Researcher: The target is the DUF6916 domain-containing protein from Skermanella stibiiresistens.

Target sequence: MGVMMICEVVEIDYFQKQIGNIFMAQIGMEQVELRLIRIKEEVRGPRSTRTPFTLTFANPRDDERLERGRYDLVSEEGRKFQEVNLAPQAVRGQIQTYVAFFR

Starting antibody Fv, numbered sequentially along each chain: VH: QVQLVQSGAEVKKPGSSVKVSCKASGGTISTYIISWVRQAPGQGLEWMGGIISFLDDTNYAQKFQGRVTITADESTSTAYMELSSLRSEDTAVYYCARSGVLVKYLGLDVWGKGTTVTVSS VL: QSVLTQPPSVSAAPGQKVTISCSGSSSINDGSSVSWYQQLPGTAPKLLIYDNNKRASGIPDRFSGSKSGTSATLGITGLQTGDEADYYCGTSDPGVLSPLVFGGGTKLTVL

Structure prediction before any mutation:
Amino acid sequence: MGVMMICEVVEIDYFQKQIGNIFMAQIGMEQVELRLIRIKEEVRGPRSTRTPFTLTFANPRDDERLERGRYDLVSEEGRKFQEVNLAPQAVRGQIQTYVAFFR
Amino acid sequence: QVQLVQSGAEVKKPGSSVKVSCKASGGTISTYIISWVRQAPGQGLEWMGGIISFLDDTNYAQKFQGRVTITADESTSTAYMELSSLRSEDTAVYYCARSGVLVKYLGLDVWGKGTTVTVSS
Amino acid sequence: QSVLTQPPSVSAAPGQKVTISCSGSSSINDGSSVSWYQQLPGTAPKLLIYDNNKRASGIPDRFSGSKSGTSATLGITGLQTGDEADYYCGTSDPGVLSPLVFGGGTKLTVL
Repeated sequence: MGVMMICEVVEIDYFQKQIGNIFMAQIGMEQVELRLIRIKEEVRGPRSTRTPFTLTFANPRDDERLERGRYDLVSEEGRKFQEVNLAPQAVRGQIQTYVAFFR
Repeated sequence: QVQLVQSGAEVKKPGSSVKVSCKASGGTISTYIISWVRQAPGQGLEWMGGIISFLDDTNYAQKFQGRVTITADESTSTAYMELSSLRSEDTAVYYCARSGVLVKYLGLDVWGKGTTVTVSS
Repeated sequence: QSVLTQPPSVSAAPGQKVTISCSGSSSINDGSSVSWYQQLPGTAPKLLIYDNNKRASGIPDRFSGSKSGTSATLGITGLQTGDEADYYCGTSDPGVLSPLVFGGGTKLTVL
């Protein structure tokens, strides 16, 4: 059993293996499908111990759209990510996308 | 029912540039990957690069870095490929083809009919 | 630099079965996917198989695909003279823009 600060440190390498895969965003009893379509490394600040990165998720289904907020995500492998901030982006080509930033 | 309609054949001199268009008829390009693939006479398929317009993302094969520019205009559902500093070995049929962002590993499911570019003096 | 290797040609009689191989240790692995394209003479390529073994819309079930290790195979049964074409394997996009690699192509002759 490892010691966690607030939650498990999430490595960009895990998400790189998940490009193109589905993550399920939890909304109470409901789930919304999010496909990981982009990973972007951001500029590392002078005090940062790792390179921050941004994930972009797409939801092509016009069934439920997420408001800006924090969501639990579950990967296809069953790995859980708690309290992920998702910021909806402008809809383009009938596709809703969301951005998540990881420090 | 989506068709990729490409611009017509071009004859060009060495050192010049060519710009080929690829219009999606019956659909949009916004949520697809549009790739450009060329085929020299008697040769195989060679990926040149591609674009995802709604992410403003492009990627180019290393062989064409610095000579190829791929762009898209979402309002007209048209992608463009421009190849500069043309040489005789650039004589080929240039195809556009799309793949799906939303279906992992879909492959290039729709192809244009190709644009013949001939580079000669 | 990724390379996909295909035999330059294969042949079989009408009604027979043929397989076309595609190998590439750096391009074909557990995290990648293979597609297959048919190019009839004078035409654009057409998608036959995607995601290793899924048939594209309208492709008859006598076309099949598989992947094992660093190798992929296209199978065609009940060969018809209309199957004479060049066949290419290629990498499939994972839903994001990545470089695509094609095999050199295999010319199928139906004798």

Modeller: Every structure and outcome here is a computed prediction of the interface, not a laboratory measurement.

Researcher: With H: and L: marking the binder's heavy and light chains, and target residues unprefixed, what does H:V101T do?

Modeller: H:Val101, in CDR-H3, rests against Ile37. The variant ranks worse than the start and cannot be placed reliably on the target. Threonine's hydroxyl may suit this hydrophobic neighbour less well than valine's methyl.

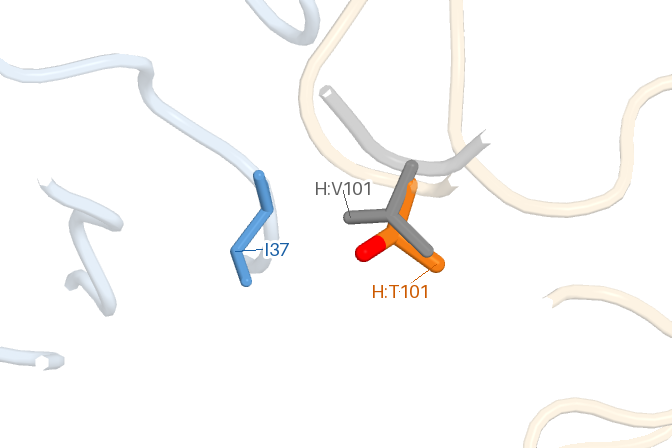
H:V101T beside Ile37, with the old side chain gray, the new one orange and target residues blue. Each close-up shows one of several predicted models, with close polar atoms joined by dashes; the text counts only contacts that most of the models share.

Researcher: What about H:F54L?

Modeller: H:Phe54, in CDR-H2, touches Ile37, Arg92, Ile95 and Thr97, with a backbone hydrogen bond to Arg92. Leucine is predicted to strengthen binding and is carried forward. It keeps that bond and the Ile95 and Thr97 contacts, so a smaller hydrophobic group may fit more comfortably.

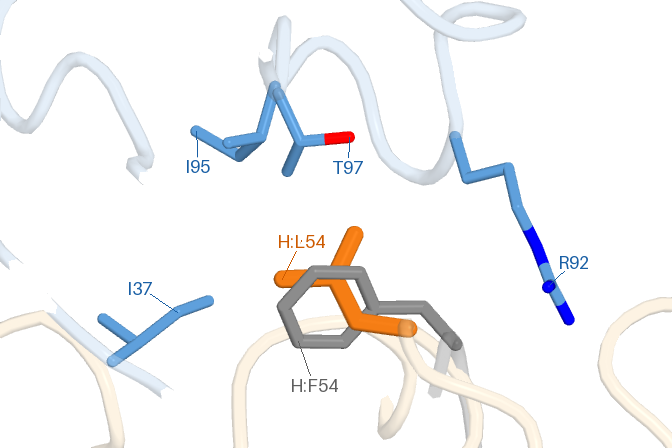
H:F54L with Ile37, Arg92, Ile95 and Thr97.

Researcher: And H:K104L?

Modeller: H:Lys104, in CDR-H3, lies against Gly20 and hydrogen-bonds to Asn21. This ranks worse than the best design so far. Leucine still meets Gly20, but lacks the charged tip that bonds to Asn21, a likely cost.

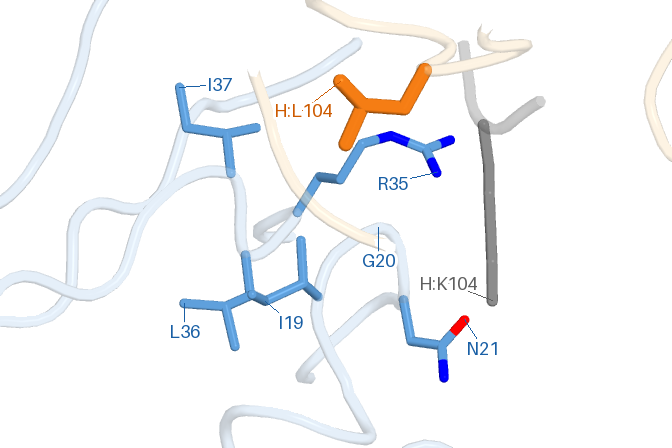
H:K104L with Gly20, Asn21 and nearby target residues.

Researcher: How does H:L55W fare?

Modeller: H:Leu55, in CDR-H2, contacts Ile37 and Arg38, with a backbone hydrogen bond to the latter. Predicted binding weakens. Tryptophan touches both but loses the bond, while H:Ser53 and H:Asp56 lose their polar links to Arg92. In this background, those losses may outweigh new packing by H:Leu54 and L:Val96.

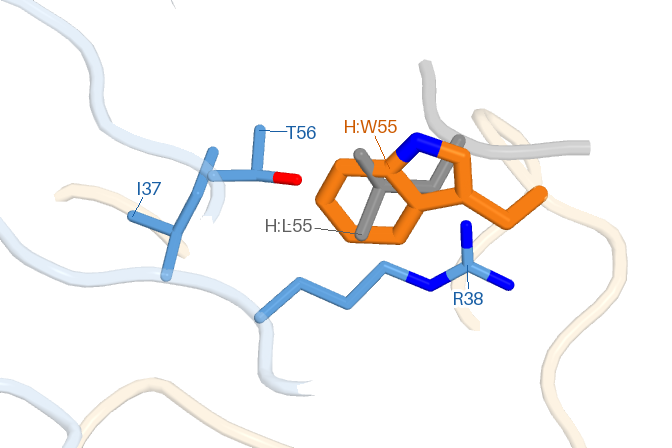
H:L55W with Ile37, Arg38 and Thr56.

Researcher: What happens with H:S30F/H:L54F/H:D57T?

Modeller: H:Ser30, in CDR-H1, grazes Gly93. H:Leu54 engages Arg92, Ile95 and Thr97, and H:Asp57 forms a salt bridge with Arg38. The combination ranks far worse, with no dependable binding geometry. Removing the charge or adding two rings could be responsible, but their effects cannot be separated.

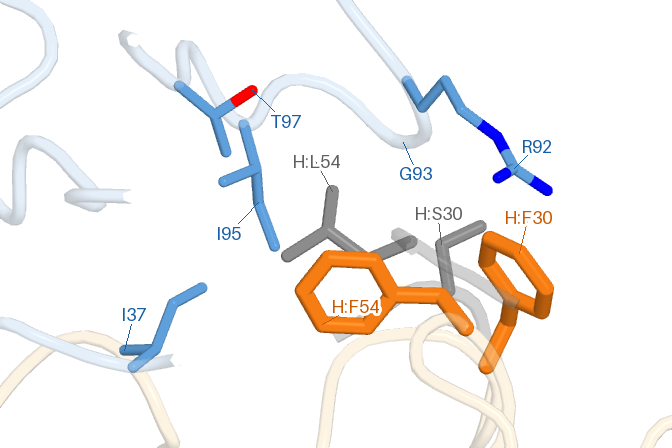
H:S30F/H:L54F with Ile37, Arg92, Gly93, Ile95 and Thr97.

Researcher: What does H:D56E do?

Modeller: H:Asp56, in CDR-H2, pairs its charge with Arg92. Glutamate ranks worse. It preserves the salt bridge and adds packing against that arginine, so the contacts do not explain the result.

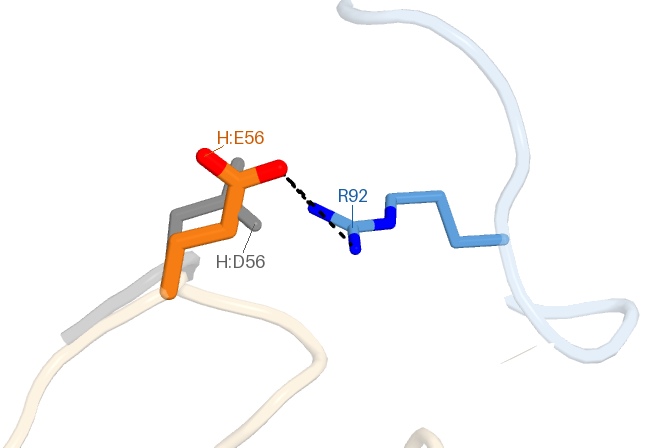
H:D56E beside Arg92.

Researcher: And H:S30L?

Modeller: H:Ser30 only brushes Gly93. The ranking is about the same, so serine stays. Leucine settles against Arg92 and Gly93, but H:Leu102 loses contact with Ile95, perhaps cancelling the gain.

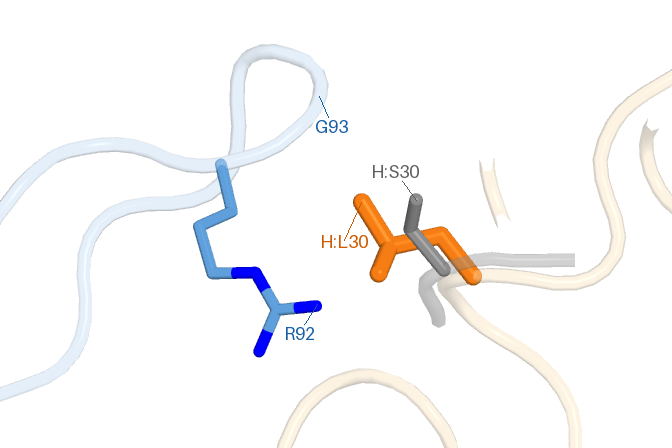
H:S30L with Arg92 and Gly93.

Researcher: How about H:T31D/H:L55W/H:G100S?

Modeller: H:Thr31, in CDR-H1, touches Ile95, H:Leu55 engages Ile37 and Arg38, and H:Gly100, in CDR-H3, has no lasting contact. This variant ranks better, and all three substitutions are kept.

H:Asp31 lies along Gly93, Gln94 and Ile95 and hydrogen-bonds to the Gln94 backbone. H:Trp55 covers Ile37, Arg38 and now Thr56, while H:Ser100 skims Arg35. H:Val101 gains a backbone hydrogen bond to Arg35, and H:Leu102 reaches Ala58 and Asn59, although H:Ser53 and H:Asp56 again release Arg92. Since tryptophan alone ranks worse, the gain probably needs one or both accompanying substitutions.

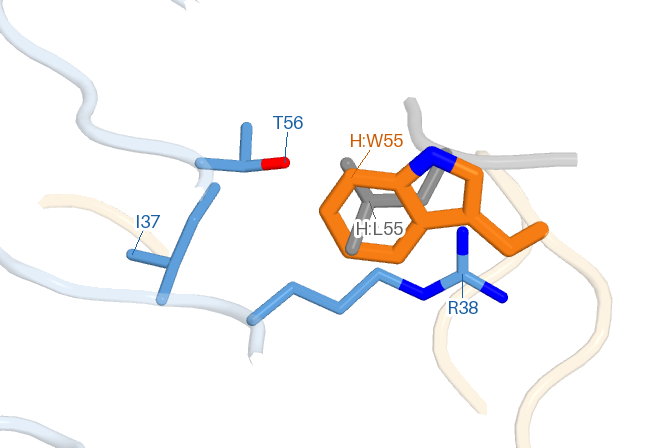
H:L55W within the triple variant, with Ile37, Arg38 and Thr56.

Researcher: What comes of L:P94S?

Modeller: L:Pro94, in CDR-L3, sits against Asn21 and makes a backbone hydrogen bond to Arg35. Predicted binding is essentially unchanged, and proline remains. Serine keeps that bond and adds others to Asn21 and the Ile19 backbone, possibly offset by the loss of proline's rigidity.

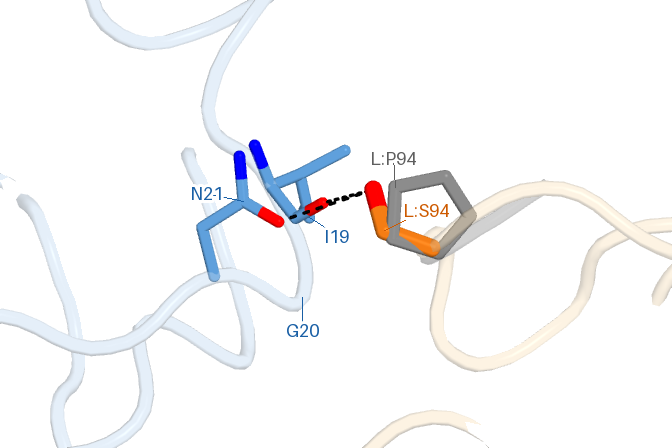
L:P94S with Ile19, Gly20 and Asn21.

Researcher: What about H:K104Q?

Modeller: In the best design so far, H:Lys104 touches and hydrogen-bonds to Asn21 and forms a salt bridge with Glu76. Glutamine ranks far worse, and the binder's placement becomes uncertain. Glutamine can form hydrogen bonds, which suggests that lysine's charge or reach matters too.

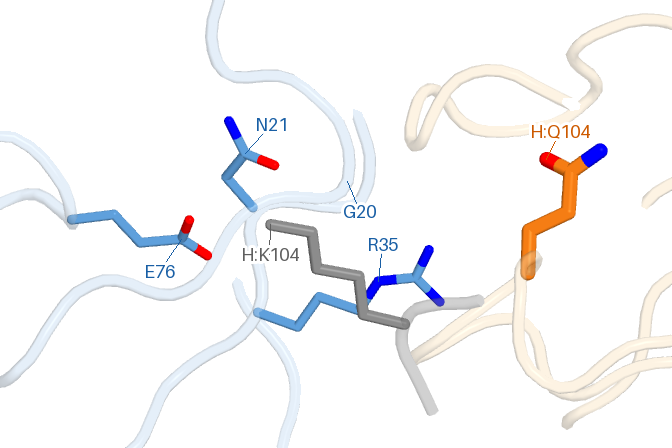
H:K104Q laid onto the earlier design's pose, with Gly20, Asn21, Arg35 and Glu76.

Researcher: And L:P94L?

Modeller: L:Pro94 still contacts Asn21 and Arg35. Leucine is predicted to weaken binding greatly. It makes only glancing contact with Ile19, Gly20, Asn21 and Arg35. Given that serine is tolerated, leucine may be too bulky for the loop to sit closely.

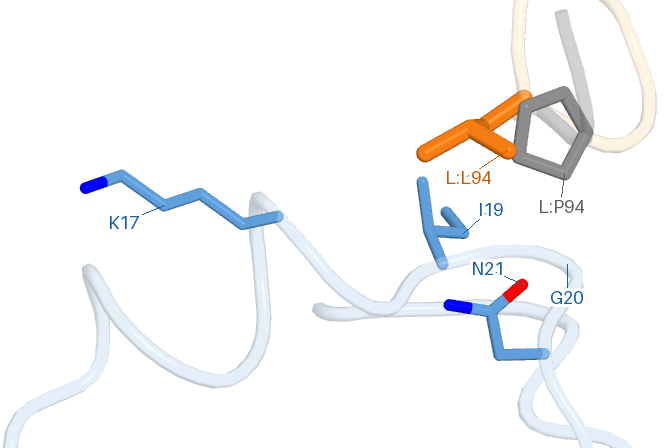
L:P94L with Lys17, Ile19, Gly20 and Asn21.

Researcher: How does H:W55D/H:K104R/L:V96T fare?

Modeller: H:Trp55 covers Ile37, Arg38 and Thr56, H:Lys104 engages Asn21 and Glu76, and L:Val96, in CDR-L3, touches Ile37. Together the substitutions rank far worse.

H:Asp55 trades the ring's packing for a salt bridge with Arg38. H:Arg104 meets Gly20 and bonds to Asn21 but misses Glu76, and L:Thr96 touches Ile19 and Ile37. H:Leu102 also leaves Ala58 and Asn59. Reduced hydrophobic packing is a plausible cause, though no single substitution can be blamed.

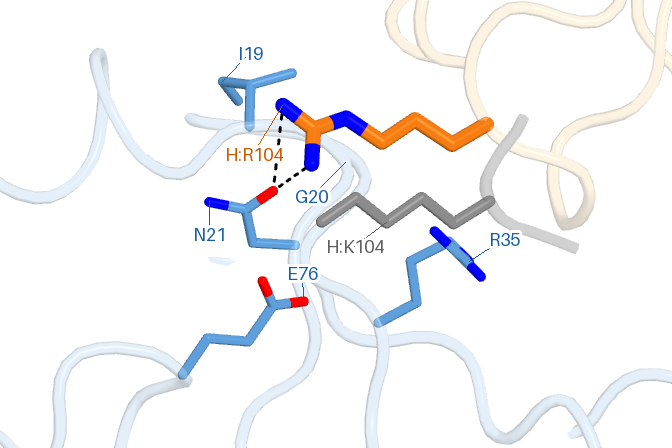
H:K104R with Ile19, Gly20, Asn21, Arg35 and Glu76.

Researcher: What does H:G107Y do?

Modeller: H:Gly107, in CDR-H3, has no consistent contact with the target. The variant ranks far better and becomes the best design so far. Tyrosine has no consistent contact either, but H:Ser30 now meets Arg92 and H:Lys104 meets Gly20. The backbone bond to Arg35 passes from H:Val101 to H:Leu102, while H:Val101 loses packing with Ile37 and H:Asp31 with Gln94.

These exchanges do not clearly explain so large a gain. Replacing flexible glycine may steady the loop.

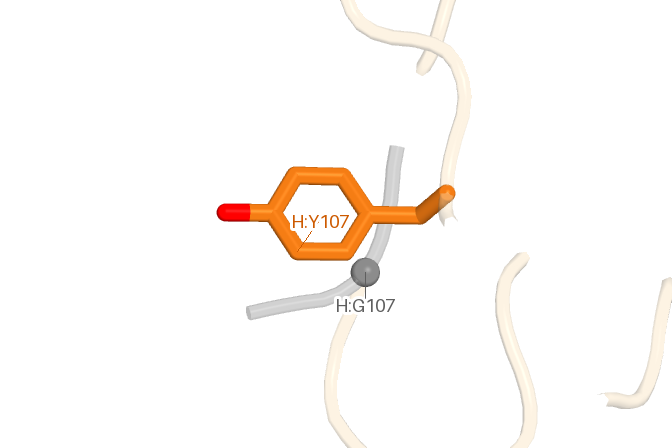
H:G107Y, with no target residue close enough to be drawn.

Researcher: And H:K104V?

Modeller: H:Lys104 now rests on Gly20 and hydrogen-bonds to Asn21. Modelled binding weakens sharply. Valine retains only the Gly20 contact, again suggesting that this position needs a long side chain with a charged tip.

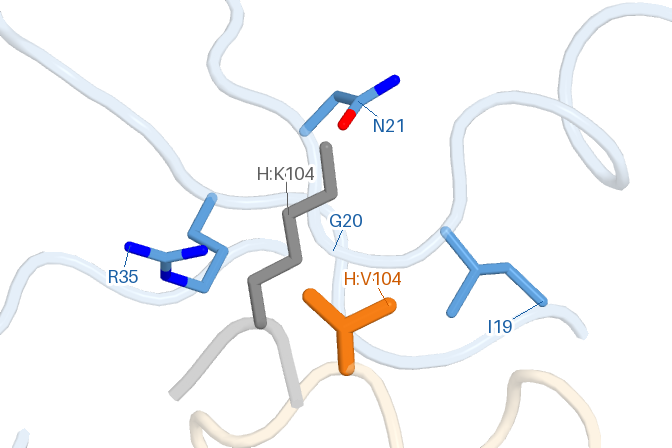
H:K104V with Ile19, Gly20, Asn21 and Arg35.

Researcher: What happens with H:D56E/L:P94S/L:S98K?

Modeller: L:Pro94 now leans on Ile19, while neither H:Asp56 nor L:Ser98, in CDR-L3, holds a target contact. The variant ranks worse. L:Ser94 just brushes Ile19 and Asn21, the other two new residues find no steady partner, and L:Val96 gains contact with Ile37. H:D56E may contribute, since it also ranks worse alone, but the contacts offer little explanation.

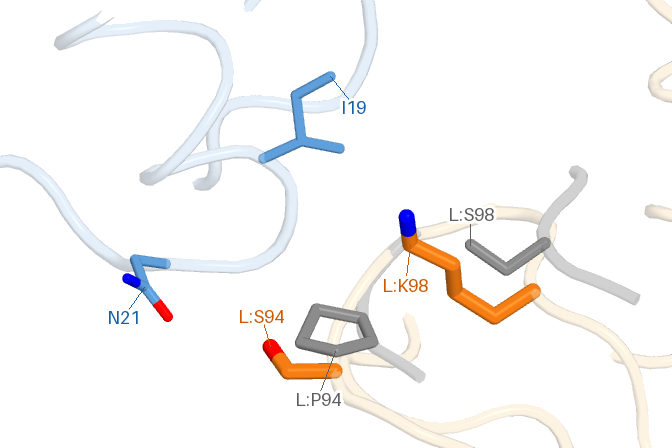
L:P94S/L:S98K with Ile19 and Asn21.

Researcher: Which design is best overall?

Modeller: The one carrying H:T31D/H:F54L/H:L55W/H:G100S/H:G107Y. It ranks far better than the start, and its interface is predicted with confidence.

Its sequence: VH: QVQLVQSGAEVKKPGSSVKVSCKASGGTISDYIISWVRQAPGQGLEWMGGIISLWDDTNYAQKFQGRVTITADESTSTAYMELSSLRSEDTAVYYCARSSVLVKYLYLDVWGKGTTVTVSS VL: QSVLTQPPSVSAAPGQKVTISCSGSSSINDGSSVSWYQQLPGTAPKLLIYDNNKRASGIPDRFSGSKSGTSATLGITGLQTGDEADYYCGTSDPGVLSPLVFGGGTKLTVL

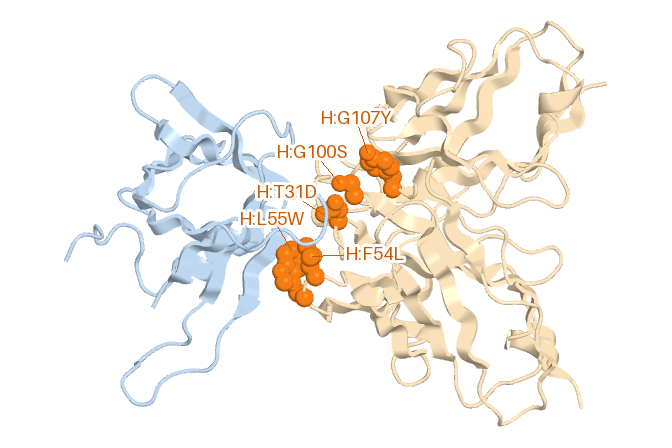
The whole final complex, with the target pale blue, the binder pale orange and side chains that differ from the start as orange spheres.

Researcher: What does this target want from a binder?

Modeller: The predictions favor an interface carried mainly by the heavy chain. At the target loop from Arg92 to Ile95, H:Asp31 hydrogen-bonds to the backbone, framework H:Glu74 pairs with Arg92, and leucine is preferred to phenylalanine at H:54. On the strands, H:Trp55 covers Ile37, Arg38 and Thr56, and H:Asp57 complements the charge of Arg38. That tryptophan is favored only as part of a set with H:Asp31 and H:Ser100.

In CDR-H3, H:Leu102 supplies hydrophobic contact with Pro60 and Ile95 and a backbone bond to Arg35. The predictions favor lysine at H:104, reaching Asn21, and tyrosine over glycine at H:107, away from the target. A compact proline or serine suits L:94.

They argue against neutral replacements for H:Lys104, leucine at L:94, threonine at H:101 and glutamate at H:56. Extra contacts alone do not reliably strengthen predicted binding, so each substitution needs judging alongside its neighbours.